User: The target is proteinase inhibitor I36 SMPI from Streptomycetaceae: MRRRIVCALALTTSLLSAMASPGAFAGEATAASCVPGQVCFWAAPGFTGTPAATFELATTNANECVSLPDGVDALSFANRMDRYVTMYQSRECATEGDFSTYPGQGVFVPKVPYVVRAFQIWEKP

The starting nanobody, with both chains numbered sequentially, is: QVQLVESGGGLVQPGRSLRLSCAASGYTFDNNLMAWYRQAPGKQRELVASIAPGYPPDYADSVKGRFTISRDNGKNTVYLQMNSLKPEDTAVYYCNVNMNGYWGQGTQVTVSS

Predicted structure:
């Protein structure tokens, strides 16, 4: 297993063209859009923009590789599940690529050490 | 080839201490979560303690306050200090990296009078 330093960030923040609403949310999402029971992935560092993928604990099988959707390369993530999570560079959760395991209960990673393309959550002991 | 070698187990009386070590080879584990699991006869393997870089250690309720996990990145080694041992701590103890992939043979801890 290996941990690698995240390659240089090449992504510019891609904000949706949102009409400004009176007192509404700005066009910039924060990690607060990732609610308890979710794990959320952003294609830019710093939880910028709308999450590119969001998964719910209730519908995510533990001990099973979950690929992010095709074309989604995550540069930040938040784990709001009450589960340990392993984040993989490989979209197939292959261990020849970079991977690392993070605790549950509100882990927020604004700059991943490597591009994340898949994850796996673990059952509670 | 990642290899994990647990050591430090043995037979001890209740109330005594043991220190388990797990040496890793094949990869550097500086930035990885390391964990200790245990499996008693007839029971499922359970998480005992974990330590991830930049996060507080985590412990099973049954060992909290008695066991301490630590790591020495220079030696690529993780430790479990087990104090105030009880008969219910009797198990084979395994270390693990990132809760995935690779398991050692384990080290037997037996706590009995």
């Amino acid at each position: 297993m290996r941990r690698r330093i995240v390659c240089a960030l090449a992504l510019t923040t891609s904000l949706l063209s949102a009409m400004a609403s009176p007192g509404a949310f700005a066009g910039e999402a924060t990690a607060a859009s990732c609610v308890p029971g979710q794990v959320c992935f952003w294609a830019a560092p710093g939880f910028t923009g709308t999450p590119a993928a969001t998964f719910e604990l209730a519908t995510t099988n533990a001990n099973e590789c979950v690929s992010l959707p095709d074309g989604v390369d995550a540069l930040s993530f938040a784990n709001r599940m009450d589960r340990y999570v392993t984040m993989y560079q490989s979209r197939e959760c292959a261990t020849e690529g970079d991977f690392s395991t993070y605790p549950g209960q509100g882990v927020f990673v604004p700059k991943v050490p490597y591009v994340v393309r898949a994850f796996q959550i673990w059952e509670k002991p | 080839q990642v290899q994990l070698v647990e050591s430090g187990g043995g037979l001890v009386q209740p109330g005594r201490s043991l220190r388990l070590s797990c040496a890793a080879s094949g990869y550097t584990f500086d930035n990885n979560l390391m964990a200790w699991y245990r499996q008693a006869p007839g029971k499922q393997r359970e998480l005992v303690a974990s330590i991830a870089p930049g996060y507080p250690p985590d412990y099973a309720d049954s060992v909290k306050g008695r066991f301490t996990i630590s790591r020495d990145n220079g030696k690529n080694t993780v430790y479990l200090q087990m104090n105030s041992l009880k008969p219910e701590d009797t198990a084979v103890y395994y270390c693990n990296v990132n809760m995935n992939g690779y398991w050692g043979q384990g080290t037997q801890v037996t706590v009995s009078s």

Expert: All structures and effects on binding here come from computation, not experiment.

User: The binder's Ser50, in CDR2, rests against the target's Tyr84 and hydrogen-bonds to it. Is the Ser50→Phe mutant predicted to hold on as well as the starting design?

Expert: No, it is predicted to hold on far less well, and it has no reliable pose. Phenylalanine removes the hydroxyl and probably crowds Tyr84 with its ring. Ser50 stays.

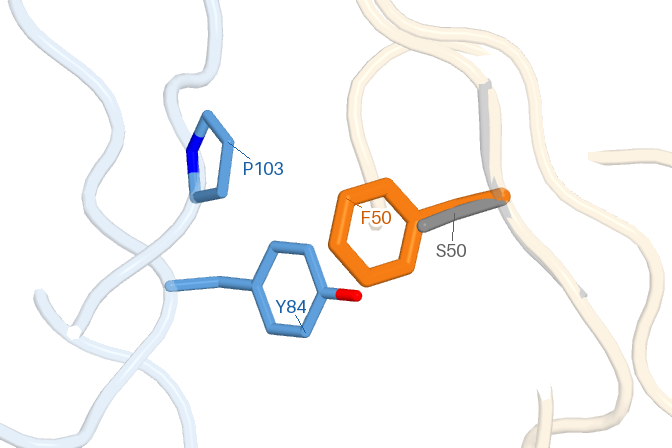
Ser50→Phe laid onto the earlier pose near target Tyr84 and Pro103, with the old side chain gray, the new one orange and target residues blue. These views use one predicted model apiece and draw its polar contacts as dashes; only those that persist from model to model count as bonds in the text.

User: In CDR3, Met99 lies against the target's Tyr84, Thr101 and Trp122. Explain what Met99→Ile does to predicted binding.

Expert: It enhances predicted binding. Isoleucine keeps all three contacts and adds the target's Pro125. Its branched, less flexible side chain probably fits this largely nonpolar patch more snugly. This mutant becomes the parent sequence.

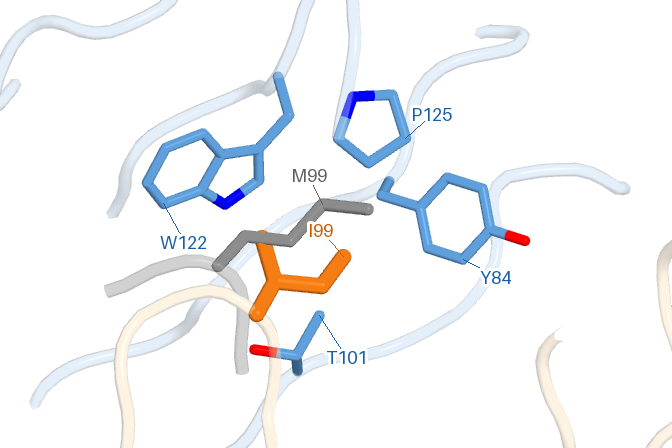
Met99→Ile with target Tyr84, Thr101, Trp122 and Pro125.

User: The binder's Ile99 now touches those four target residues. Is Ile99→Val predicted to bind worse than the parent sequence?

Expert: Yes, the prediction is far worse. Valine keeps Thr101 and Trp122 but loses Tyr84 and Pro125, while the binder's Ala52 settles against the target's Pro103. One carbon shorter than isoleucine, valine seems unable to span the patch. Ile99 stays.

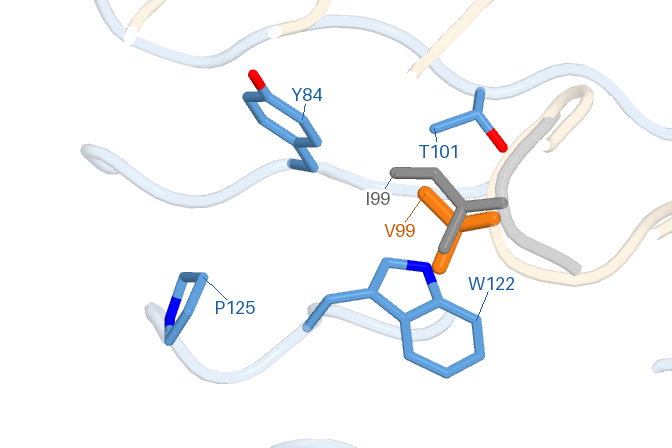
Ile99→Val with target Tyr84, Thr101, Trp122 and Pro125.

User: Ala52, in CDR2, only grazes the target's Pro103. After Ala52→Asp, is the binder expected to attach better?

Expert: No, it is expected to attach far less well, with no dependable placement on the target. A carboxylate beside a proline ring would probably shed water without gaining a charged partner. The substitution is dropped.

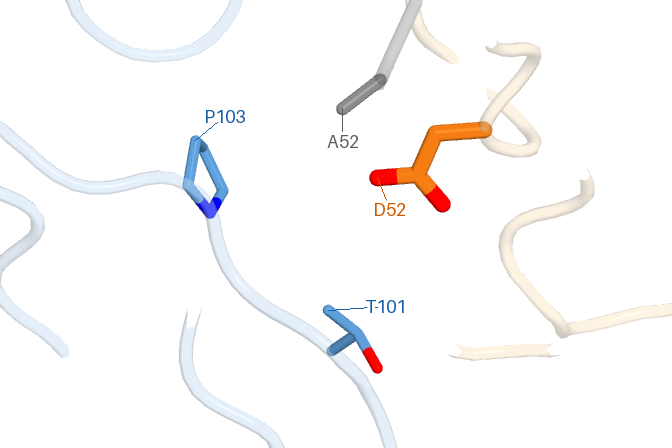
Ala52→Asp with target Thr101 and Pro103.

User: Thr28, in CDR1, has no lasting contact with the target. Does the modelled Thr28→Asn mutant hold on as well as before?

Expert: No, its modelled hold is far weaker. Asparagine makes no lasting contact either, but the binder shifts on the target. The contacts don't explain the loss, though a change in the loop's shape is possible. Thr28 stays.

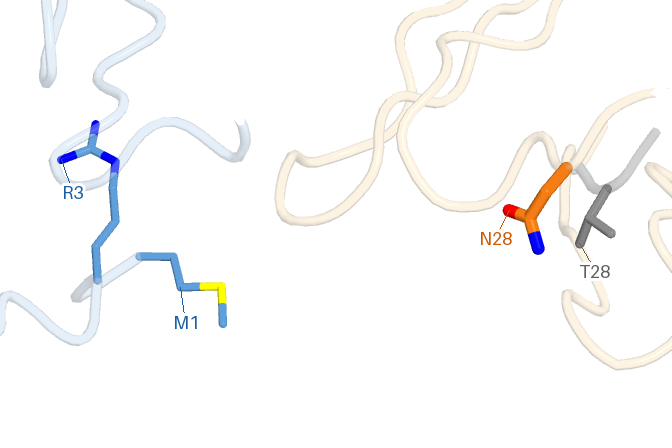
Thr28→Asn with target Met1 and Arg3.

User: The binder's Ser50 is a hydrogen-bond partner of the target's Tyr84. What does Ser50→Val do to computed binding?

Expert: It greatly impairs computed binding, and no trustworthy pose emerges. Valine is much smaller than phenylalanine, yet both lack the hydroxyl and are bulkier than serine. The site seems to need the hydrogen bond, the small size or both, so serine remains.

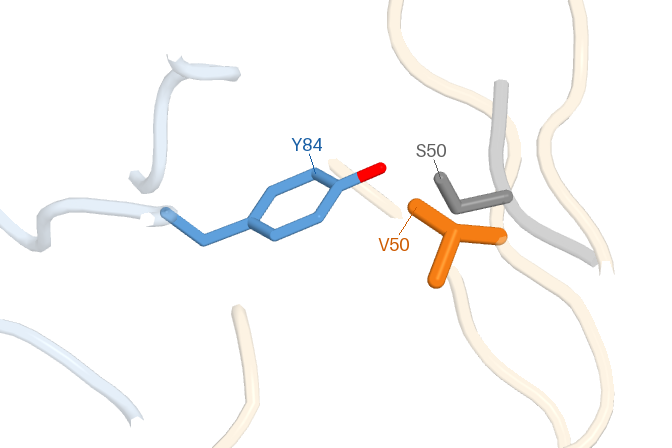
Ser50→Val with target Tyr84.

User: In the parent sequence, Asn31 of CDR1 just brushes the target's Ser100. Is Asn31→Gly predicted to bind worse?

Expert: No, the prediction is about equivalent. Glycine brushes Ser100 too, which suggests that the asparagine side chain contributes little. With no gain, the parent sequence is unchanged.

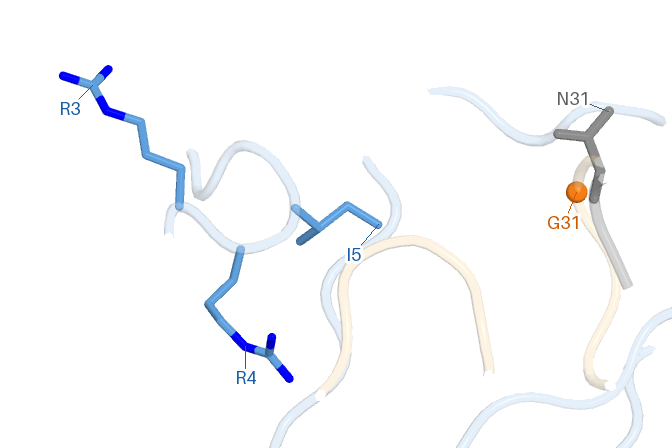
Asn31→Gly with target Arg3, Arg4 and Ile5.

User: Starting from that same faint contact with the target's Ser100, is the binder expected to attach better after Asn31→Val?

Expert: No, it is expected to attach about as before. Valine also only skims Ser100, and the binder's framework residue Leu47 loses contact with the target's Tyr84 at no evident net cost. Position 31 appears tolerant, probably because it is peripheral. Asn31 stays.

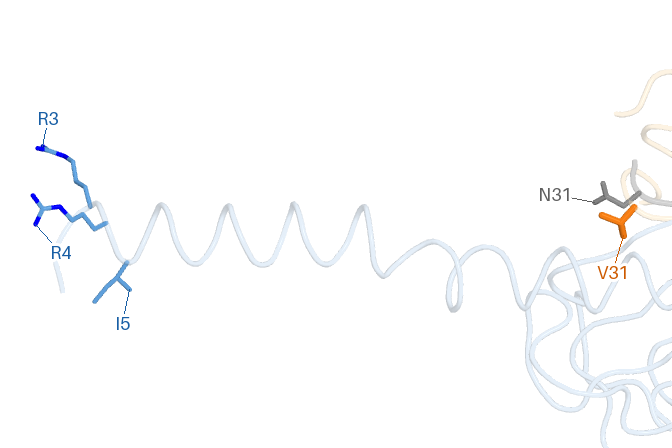
Asn31→Val with target Arg3, Arg4 and Ile5.

User: Tyr27, in CDR1, makes no consistent target contact. Is the Tyr27→Ser mutant predicted to keep its hold?

Expert: Yes, it is predicted to hold on about as well. Serine makes no consistent contact either, so the aromatic ring seems dispensable for this interface. The substitution is not carried forward.

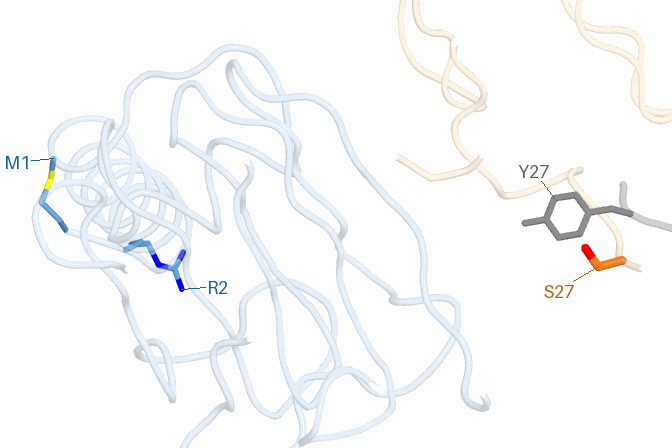
Tyr27→Ser with target Met1 and Arg2.

User: The binder's Ile99 nestles among the target's Tyr84, Thr101, Trp122 and Pro125. Explain the predicted effect of Ile99→Glu.

Expert: It severely impairs predicted binding and leaves the pose uncertain. Glutamate is about as long as methionine, but it would bury a negative charge among rings and a threonine, with nothing to neutralize it. That is the likely cost, and Ile99 stays.

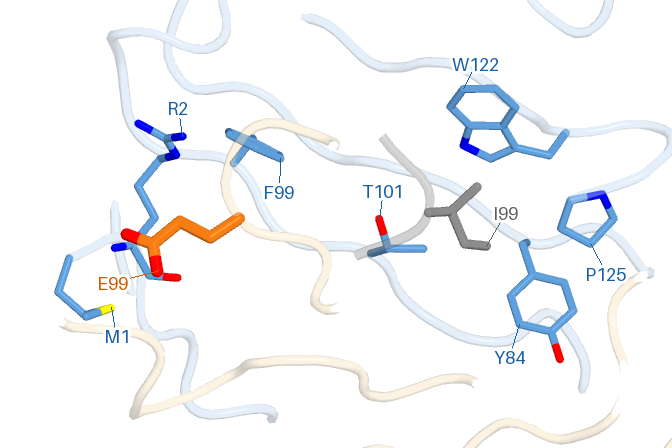
Ile99→Glu laid onto the earlier pose, with target residues including Tyr84, Thr101, Trp122 and Pro125.

User: With isoleucine in that same patch as the reference, is Ile99→Tyr computed to bind worse?

Expert: Yes, computed binding is far worse, again without a reliable pose. The rigid ring is probably too large. Together, these mutants suggest a site for a medium-sized nonpolar side chain, with valine too short and tyrosine too bulky. Isoleucine is kept.

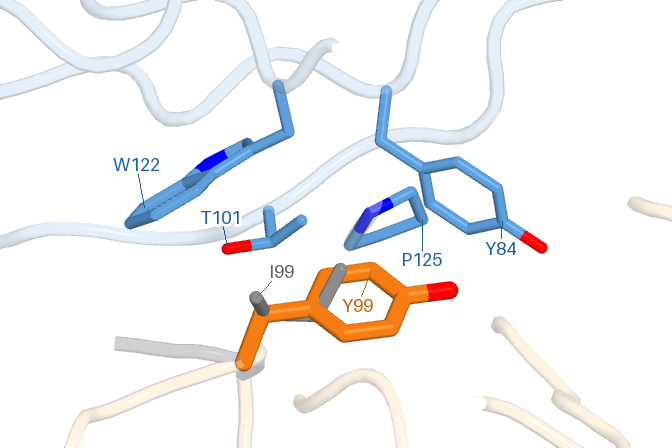
Ile99→Tyr laid onto the earlier pose, with target Tyr84, Thr101, Trp122 and Pro125.

User: The binder's Gly101, in CDR3, makes only glancing contact with the target's Phe99. Does Gly101→Asn attach better in the prediction?

Expert: No, predicted attachment is far poorer, and the binder cannot be placed with confidence. There may be no room for a side chain, or the loop may need a backbone bend that glycine adopts most easily. Gly101 stays.

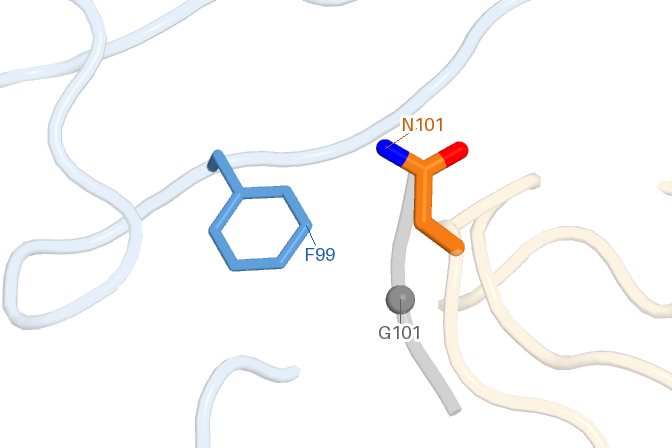
Gly101→Asn laid onto the earlier pose, with target Phe99.

User: Next door, the binder's Tyr102 has no persistent target contact. Is the Tyr102→His mutant expected to hold on as well as before?

Expert: No, it is expected to hold on less well. Histidine has no persistent contact either, although the binder's Ala52 comes to rest on the target's Pro103. These contacts don't account for the decline; the tyrosine may help support CDR3. It is retained.

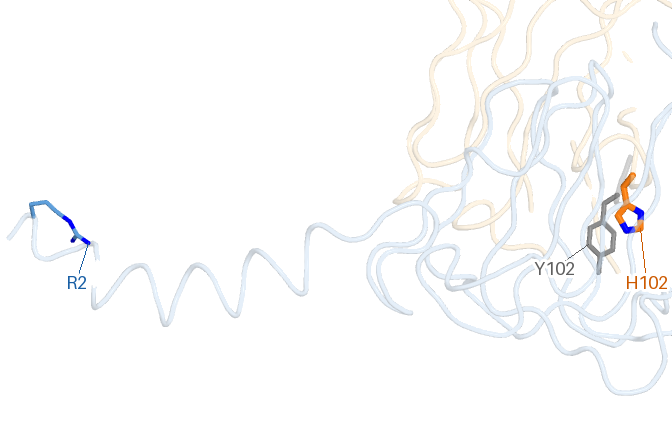
Binder Tyr102→His with target Arg2.

User: In the parent sequence, the binder's Ala52 still only grazes the target's Pro103. What does Ala52→Leu do to modelled binding?

Expert: It enhances modelled binding. Leucine lies against the target's Tyr102. Nearby, the binder's Tyr55 leaves the target's Pro103 and hydrogen-bonds to the backbone of the target's Phe108. A longer nonpolar side chain probably covers an aromatic surface that alanine cannot reach and that charged aspartate suits poorly. This mutant becomes the parent sequence.

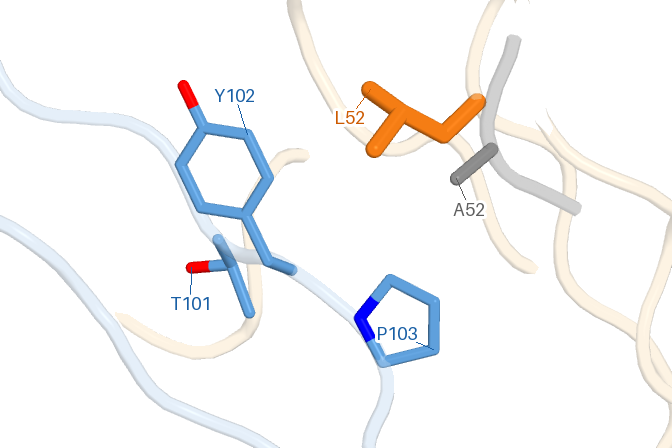
Ala52→Leu with target Thr101, Tyr102 and Pro103.

User: Asn100, in CDR3, hydrogen-bonds to the target's Tyr88 and leans on its Trp122. Is Asn100→Trp predicted to bind worse than the parent sequence?

Expert: Yes, the prediction is far worse, and no convincing pose is found. Tryptophan probably cannot reproduce the small amide's hydrogen bond or fit its large rings into the same space. Asn100 stays.

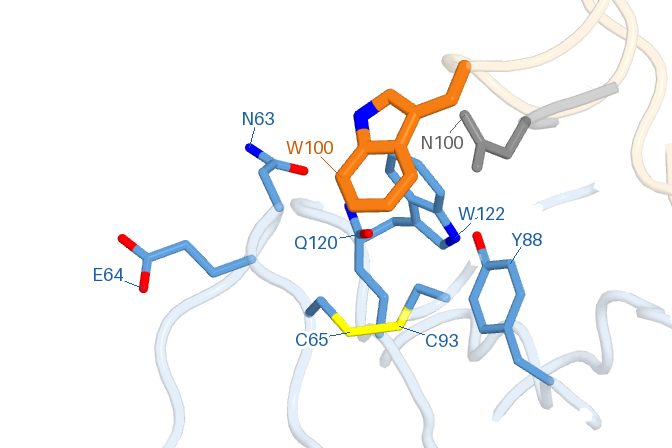
Asn100→Trp with target residues including Tyr88, Gln120 and Trp122.

User: Asn32, in CDR1, hydrogen-bonds to the target's Ser100. After Asn32→Lys, is the binder expected to attach better?

Expert: Yes, it is expected to attach better. Lysine keeps a hydrogen bond to Ser100, adds one to the backbone of the target's Phe99 and forms a salt bridge with the target's Asp98. Its reach and positive charge probably suit this acidic spot, outweighing the loss of the bond between the binder's Tyr55 and the target's Phe108. This mutant becomes the parent sequence.

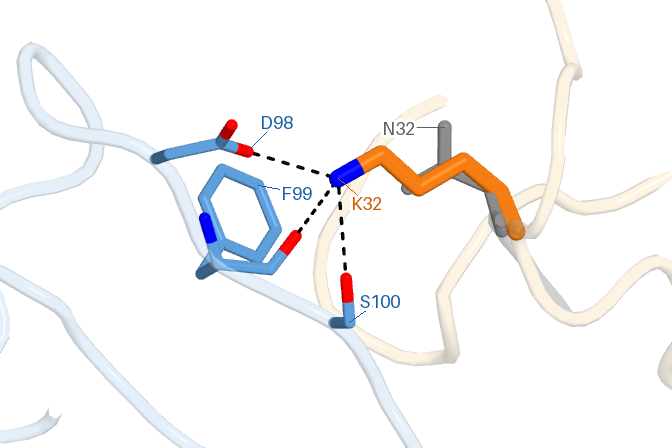
Asn32→Lys with target Asp98, Phe99 and Ser100.

User: Which design comes out best overall?

Expert: The one combining Met99→Ile, Ala52→Leu and Asn32→Lys. It is predicted to bind far better than the starting design, although its modelled interface is only moderately confident.

Its sequence is: QVQLVESGGGLVQPGRSLRLSCAASGYTFDNKLMAWYRQAPGKQRELVASILPGYPPDYADSVKGRFTISRDNGKNTVYLQMNSLKPEDTAVYYCNVNINGYWGQGTQVTVSS

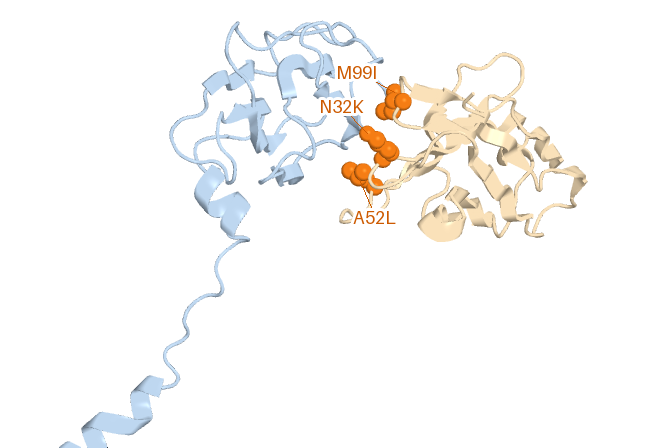
The final complex, with the target pale blue, the binder pale orange and the side chains that differ from the start as orange spheres.

User: What does this target want from a binder?

Expert: The predictions favor close-fitting nonpolar side chains surrounded by specific polar contacts. At binder position 99, isoleucine does best against the target's Tyr84, Thr101, Trp122 and Pro125, and the binder's Leu33, Tyr37 and Leu47 cover parts of the same surface. In CDR2, leucine is favored at position 52 against the target's Tyr102, while the binder's Tyr55 contacts the target's Val107.

Among the polar contacts, the predictions favor lysine at binder position 32 for the target's Asp98, serine at 50 for its Tyr84, and asparagine at 100 for its Tyr88. The binder's Asp58 also hydrogen-bonds to Tyr84, and its Asn98 to the backbone of the target's Phe99 and Thr101, though neither is varied here.

The predictions disfavor negative charge at binder positions 52 and 99, a shorter or aromatic side chain at 99, and added bulk at 50, 100 and 101. Positions 27 and 31 tolerate the substitutions tried, but the binder's Thr28 and Tyr102 are better kept, even though neither steadily touches the target.